Substitutions in a minibinder designed against a Streptomyces Roadblock/LAMTOR2 domain-containing protein

Target sequence: MLAQNPGALVICDFLIGQEDVVVHTVATRERQAINPLAPAIQQQAGLDLEALSAYLKQAGEAGAGKPVVTASGNVAAVRLKLEGKGDAFLVVAVGDRPGAQDSARVSALAKALASQVR

Starting binder sequence: SDVDEVFELLDAVLELANALAKLGGVSSNFIIEIFIDDDDDDIEEYEERMKEIAEKLAEKLRKENPGKKFKIEMVLSTPSGRIEVVEIEN

A model of the two together, with the target as the first chain:
């Protein structure tokens, strides 16, 4: 049995400007906190396995506060800064299908949500 | 101390979720999950503390958002299994 990276996850649903928005926030003891969200990202963005793997690497290597949007345009991930040990990510998914959104808008939303962390 | 570290991580993500709920929430559904290794001996302590956190969160939501409906689902998971620890609906 491979060691798990222990952590915590909160999922919230809400409505912004007529759009359904799902936000996953995750924090883990070790890097990479985005990895537990891989199935949700894959489903929400409609990624095949190769695209998912490339996306997780890209988002996991990006600096804190810098959103990375999926090619589908509707999902963005951003690393959060934690005080203390661990790693954290926020992932926002907007709308009910891939390709329905302006990627710049989703990126801006992810950045705005991430700035609420204090 | 392993248990304490996981609950510190939970506290961090709950602060963000609370802020987001205030921005958007007419009706808030919270799924809160702790994930740990299969060989962790402290399952009962995780469950007990998760129940306490769920009750405190529910009290806070009722106080800060009177009249608003919410649902809190607390889940403990490992690679081999998933336990629904408690569900609170207001």
């Amino acid at each position: 049995m491979l060691a798990q990276n222990p952590g915590a996850l909160v999922i919230c649903d809400f409505l912004i400007g007529q759009e359904d928005v799902v936000v996953h926030t995750v924090a883990t003891r070790e890097r990479q906190a985005i990895n537990p969200l891989a199935p949700a990202i894959q489903q929400q963005a409609g990624l095949d396995l190769e695209a998912l793997s490339a996306y997780l690497k890209q988002a996991g290597e990006a600096g804190a506060g810098k959103p990375v949007v999926t090619a589908s345009g509707n999902v963005a991930a951003v690393r959060l800064k934690l005080e203390g040990k661990g790693d954290a990510f926020l992932v926002v998914a907007v709308g009910d299908r891939p390709g329905a959104q302006d990627s710049a808008r989703v990126s801006a939303l992810a950045k705005a949500l991430a700035s609420q962390v204090r | 101390s392993d248990v304490d570290e996981v609950f510190e991580l939970l506290d961090a993500v709950l602060e963000l979720a609370n802020a987001l709920a205030k921005l958007g929430g007419v009706s808030s559904n919270f799924i809160i999950e702790i994930f740990i290794d299969d060989d962790d001996d402290d399952i009962e302590e995780y469950e007990e503390r998760m129940k306490e956190i769920a009750e405190k969160l529910a009290e806070k939501l009722r106080k800060e958002n009177p009249g608003k409906k919410f649902k809190i689902e607390m889940v403990l998971s490992t690679p081999s299994g998933r336990i629904e620890v408690v569900e609170i609906e207001n």

All structures and binding outcomes described here are computed predictions, not measurements.

Round 1 examines E5->Q and L23->Y in the binder's first helix, and the predicted result is essentially unchanged binding. Q5 replaces a salt bridge to target R29 with a hydrogen bond, while Y23 reaches target A112, L113 and Q116, which L23 does not steadily contact. A weaker polar link and a larger contact surface may offset each other. The starting design remains the baseline, which changes only when a round improves on it.

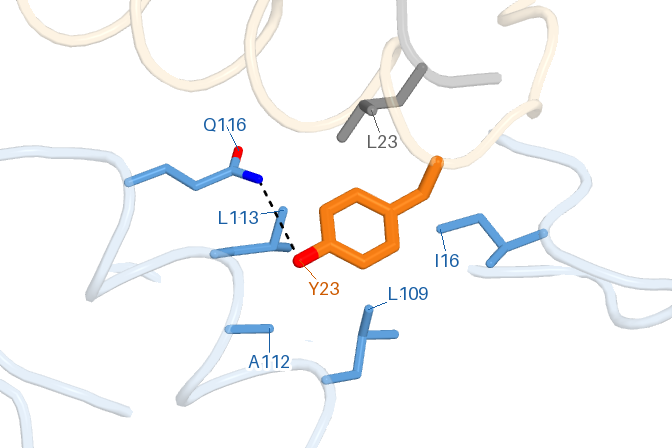
L23->Y near target A112, L113 and Q116, with the old side chain in gray, the new one in orange and target residues in blue. Only one of the repeated predictions is pictured each time, with dashes for its possible hydrogen bonds; the text follows the consensus of the predictions, so the two can differ.

In round 2, I34->L and F35->L in the binder's first strand have essentially no effect on predicted binding. L34 settles against target A8. L35 keeps the backbone hydrogen bond to target G7 and contact with P36, but loses the phenyl ring's reach to N5, P6, A8, V26 and T28. A smaller hydrophobic residue thus appears adequate at 35, at least alongside L34.

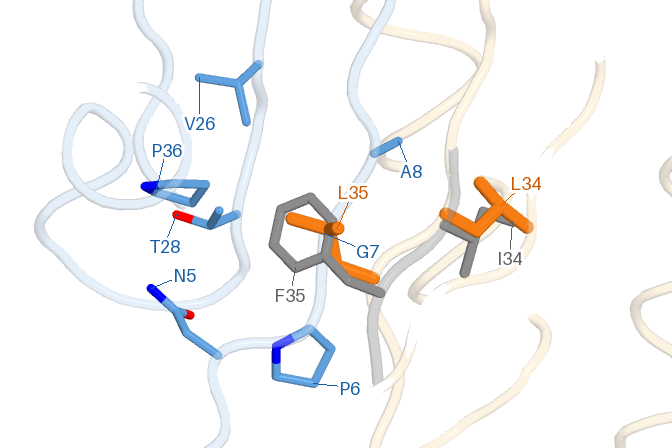
F35->L and I34->L with target N5, P6, G7, A8, V26, T28 and P36.

Given L10->I and E33->K in round 3, the binder is predicted to bind worse. I10 still touches target A8, and K33 retains the backbone hydrogen bond to target L9 while adding side-chain contact. Binder F35 shifts from target P36 toward L9. These contacts do not clearly explain the decline, and both substitutions are dropped.

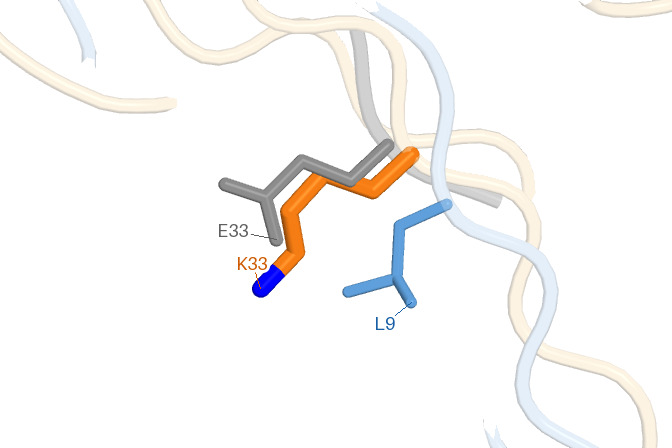
E33->K beside target L9.

The round 4 substitution, I36->V, is expected to make the binder neither tighter nor looser. This loop position loses its backbone hydrogen bond to target Q4 and only grazes P6, and binder D37 also stops resting against Q4. These peripheral contacts seem dispensable.

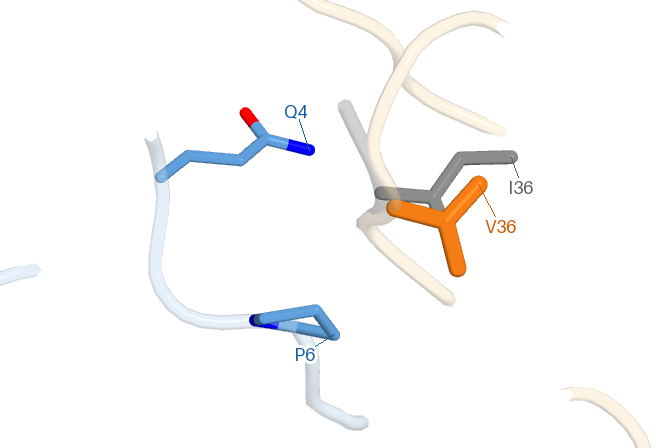
I36->V with target Q4 and P6.

Round 5 examines S27->H and N29->W at the start of the binder's first strand, and predicted binding stays about level. H27, like the serine, makes only glancing contact around target D13. W29 forms a backbone hydrogen bond with D13, but its large ring finds no steady partner on the target, so the added bulk appears to offer little.

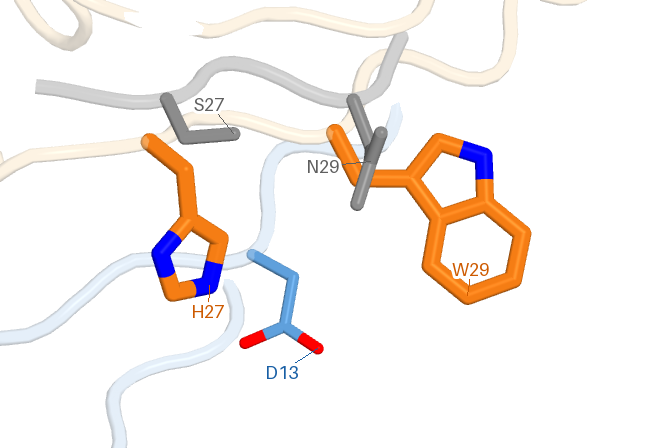
N29->W and S27->H near target D13.

In round 6, the effect of S28->I is to improve predicted binding. The serine has no steady target contact, whereas the isoleucine lightly brushes target C12 and D13, and binder E15 gains a salt bridge to target R118. So little direct contact hardly explains the gain; a β-branched, hydrophobic residue may instead steady the binder strand that pairs with the target. S28->I is carried into the new baseline.

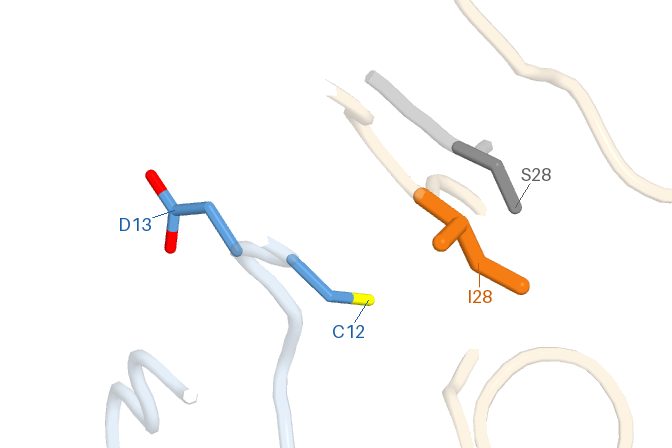
S28->I beside target C12 and D13.

With L9->E in round 7, the binder is predicted to bind much worse. Binder L9, in the first helix, lies against target A27 and T28, and the glutamate keeps only A27. Binder V13 also loses target V26, and the E15 salt bridge disappears. The probable cause is a charged group on a surface better suited to nonpolar cover, with no compensating salt bridge to nearby target R29 or K85. L9 is retained.

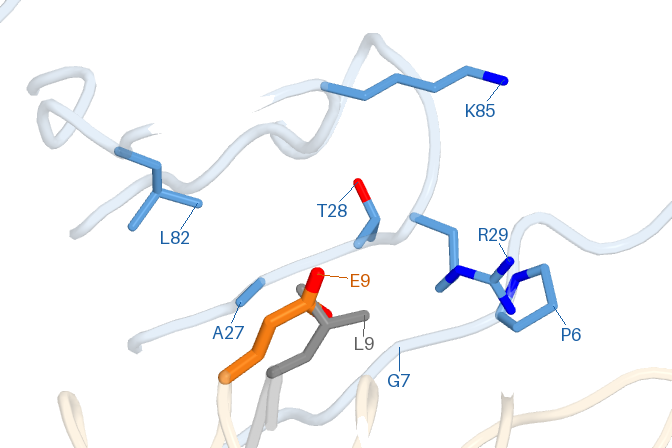
L9->E with target A27, T28, R29, L82 and K85.

The round 8 pair, I31->V and I32->T, is predicted to make a far looser binder than the baseline. V31 preserves both the backbone hydrogen bond and the side-chain contact with target I11, and T32 still meets target V10. Although these partners are unchanged, both side chains shrink, and threonine brings a hydroxyl against a hydrophobic residue. Poorer burial at the center of the paired strands is a plausible cause, but neither substitution is tested alone, and both are discarded.

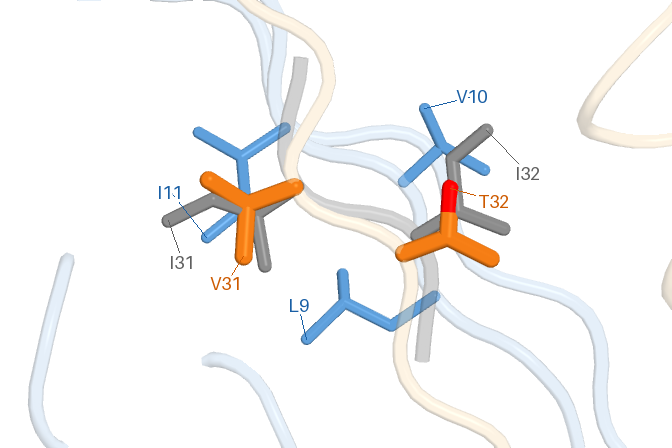
I31->V and I32->T opposite target L9, V10 and I11.

Round 9 examines F30->L and D37->N, for which the prediction is no appreciable change in binding. L30 covers target C12 as the phenylalanine does, suggesting that an aromatic ring is not required. In the loop, N37 stays against target Q4 and adds a hydrogen bond to its backbone, without evident benefit.

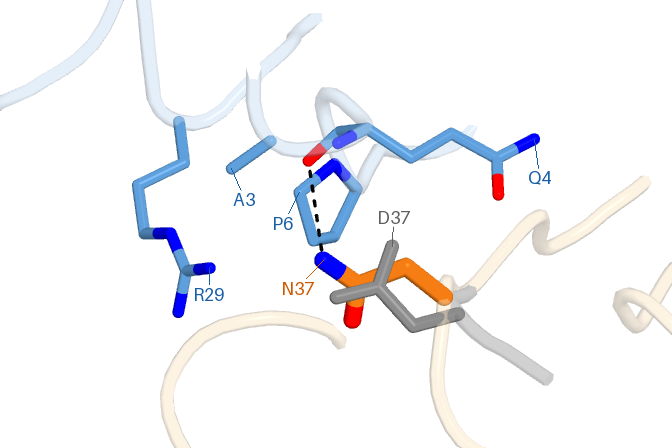
D37->N among target A3, Q4, P6 and R29.

In round 10, V13->L and I31->R do essentially nothing to predicted binding. L13 keeps the valine's contacts with target V10, T25, V26 and A27 and extends to A8 and L9. R31 maintains backbone pairing and contact with target I11, probably through its aliphatic stem. This tolerance hints that I32->T was the costlier change in round 8. The salt bridge from binder E15 to target R118 is lost here too, so it appears inessential.

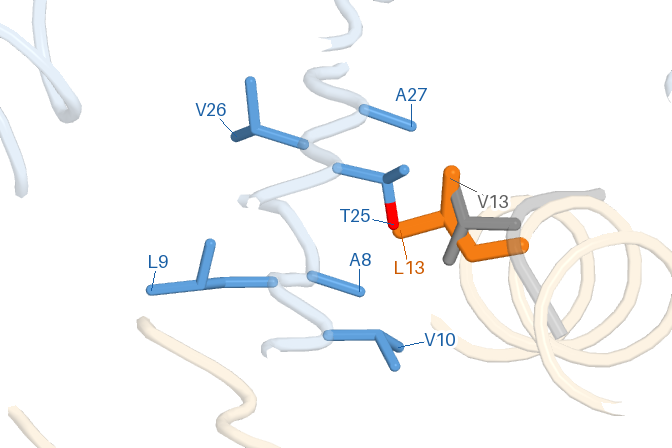
V13->L with target A8, L9, V10, T25, V26 and A27.

Given L9->M and E33->M in round 11, the binder is expected to bind no differently. M9 retains target A27 and T28 and also reaches G7 and R29, consistent with a need for a sizeable nonpolar side chain there. M33 keeps the hydrogen bond to target L9, which is made by the backbone and needs no glutamate.

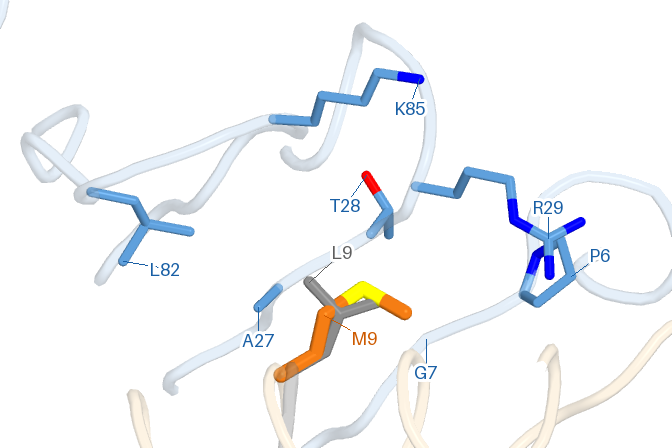
L9->M with target G7, A27, T28 and R29.

Round 12 combines L9->S with F35->S, which is predicted to make the binder much looser. S9 only skims target A27 and K85. S35 still hydrogen-bonds to the backbone of target G7, but its side chain touches L2 in place of the broad patch formed by P6, G7, A8, V26, T28 and P36. Binder V13 and I31 also lose contacts. Stripping hydrophobic bulk from both sites probably accounts for the decline, in unknown shares, and the pair is rejected.

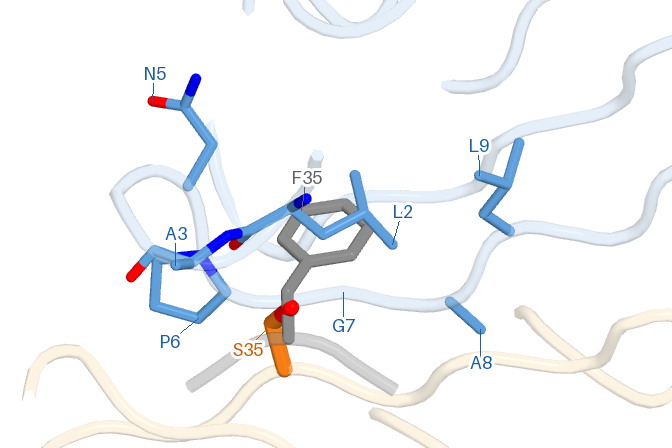
F35->S with target L2, P6, G7 and A8.

Round 13 examines L16->M and F35->P, and the prediction is sharply reduced binding. In the helix, M16 keeps target V117 and gains L80 but gives up T25, L90 and Q116. P35 touches only target L2 and loses the backbone hydrogen bond to G7. Proline has no amide hydrogen and fits poorly in strands, so it may disrupt the pairing, though M16 could also contribute. Neither is kept.

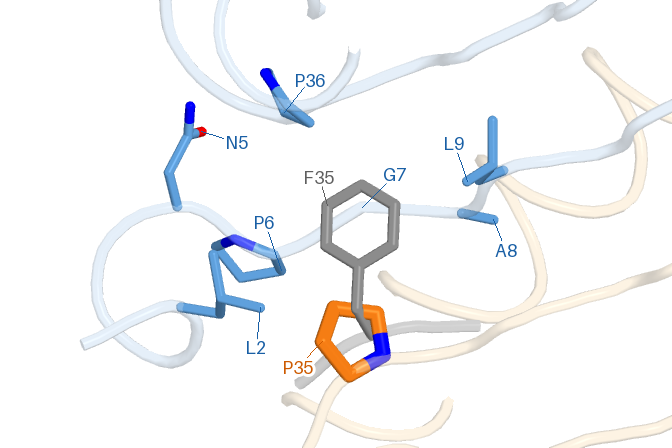
F35->P with target L2, P6, G7, A8 and P36.

In round 14, D2->E leaves predicted binding essentially where it was. Both acidic residues form a salt bridge with target R29 from the start of the binder helix, where the extra methylene seems easily accommodated.

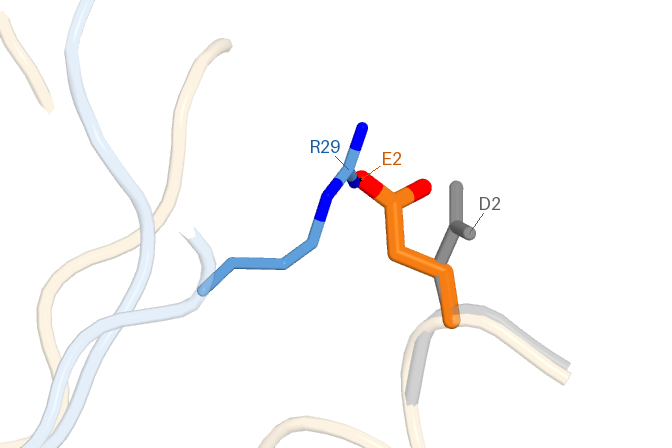
D2->E beside target R29.

With G25->N and F30->Y in round 15, the binder is predicted to bind worse. N25 rests against target L15, which the loop glycine scarcely reaches, while Y30 leaves target C12 for V10. The tyrosine hydroxyl may be unwelcome where phenylalanine and leucine both fit, or the loop may need glycine's flexibility. The round cannot distinguish these possibilities, and the baseline stands.

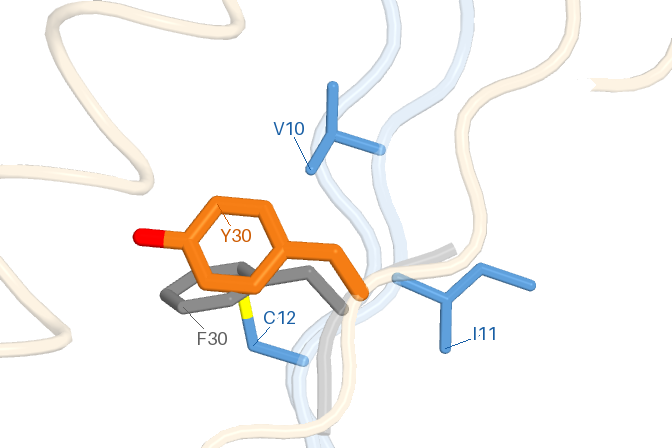
F30->Y with target V10, I11 and C12.

The round 16 substitutions, F35->W and D37->K, are expected to loosen binding. W35 keeps the backbone bond to target G7 and contact with V26 and P36, but trades P6, A8 and T28 for L2 and L9. K37 moves from target Q4 to A3 and P6. The larger ring may sit less well, or the charge reversal may be unfavorable near target R29; neither change is adopted.

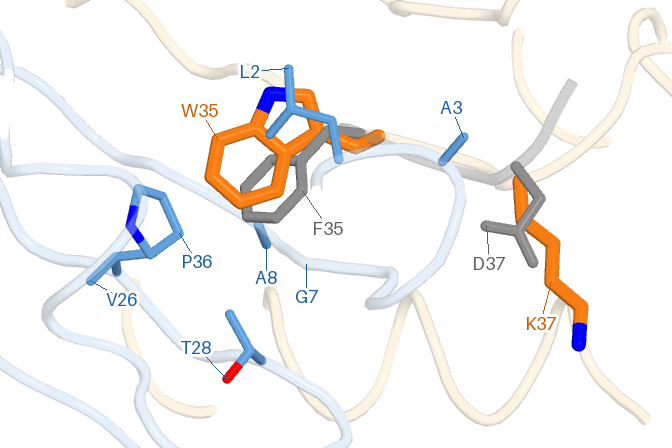
F35->W and D37->K with target L2, A3, G7, A8, V26, T28 and P36.

Round 17 examines V6->F and A19->V in the first helix, and binding is predicted to weaken. F6 presses on target G7, which the valine only grazes, and V19 meets target Q116 as the alanine does. Elsewhere, binder D2 loses its salt bridge to target R29 and binder V13 loses V26. The added bulk may nudge the helix out of position, and both substitutions are set aside.

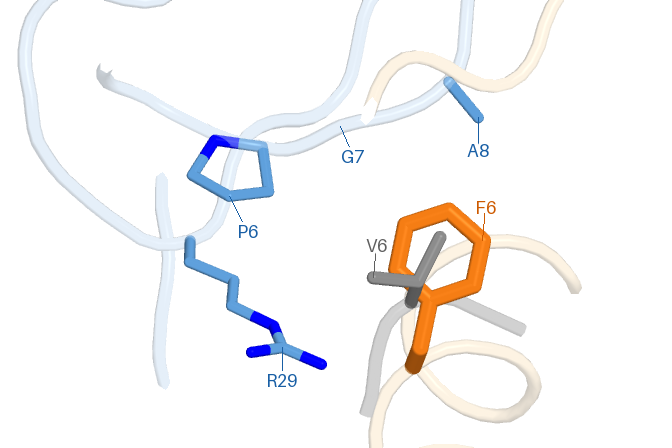
V6->F with target P6, G7, A8 and R29.

In round 18, L20->F has essentially no effect on predicted binding. The ring keeps the leucine's contacts with target F14, V23 and L113 and exchanges C12 for L90. This hydrophobic pocket appears to accept either side chain.

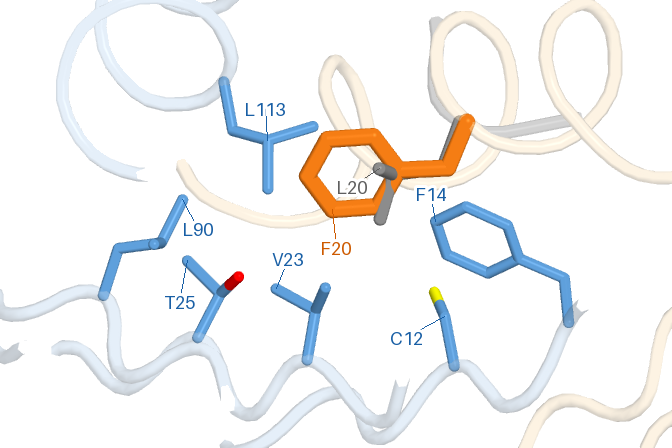
L20->F among target C12, F14, V23, L90 and L113.

Given G24->A and S27->G in round 19, the binder is predicted to bind better. The new methyl group of A24 lies against target F14, while G27, like the serine, stays only marginally in touch with D13 and F14. Binder I28 now sits firmly against target C12 and F14. The pair may reshape the turn from helix to strand so that it encloses F14 more closely, although neither substitution can be credited alone. Both are carried forward.

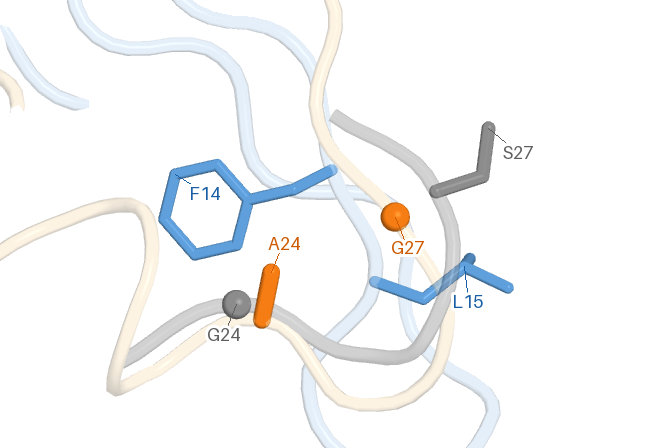
G24->A and S27->G near target F14 and L15.

The best design overall carries G24->A, S27->G and S28->I. It is predicted to bind better than the starting design, with a confidently modelled interface.

Final binder sequence: SDVDEVFELLDAVLELANALAKLAGVGINFIIEIFIDDDDDDIEEYEERMKEIAEKLAEKLRKENPGKKFKIEMVLSTPSGRIEVVEIEN

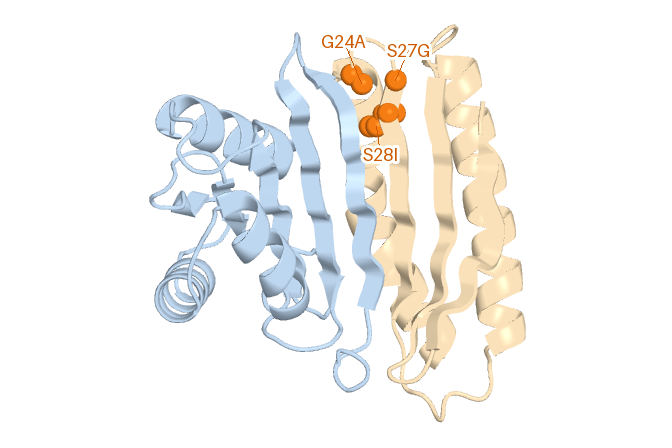
The final complex, with the target in pale blue, the binder in pale orange and the side chains that differ from the start as orange spheres.

For this target, the predictions favor a binder strand that pairs through the backbone of residues 29, 31, 33 and 35 with target D13, I11, L9 and G7, alongside a helix that covers the adjoining hydrophobic surface. In the helix, position 9 suits leucine or methionine against target A27 and T28, position 13 valine or leucine against V10 and T25 to A27, and position 20 leucine or phenylalanine near F14, V23 and L113; leucine at 16 covers T25 and V117. In the strand, they favor phenylalanine or leucine at 30 and 35 and retaining isoleucine at 32. Both predicted gains arise around the turn facing target C12 and F14, from isoleucine at 28 and from alanine at 24 together with glycine at 27. The polar contacts to target Q4, R29 and R118 appear more forgiving.

The predictions argue most directly against glutamate at binder position 9. On the less certain evidence of paired substitutions, they also disfavor serine at 9, serine, proline or tryptophan at 35, smaller or more polar residues at 31 and 32 together, added bulk at 6 and 19 together, and the combinations of I10 with K33 and N25 with Y30.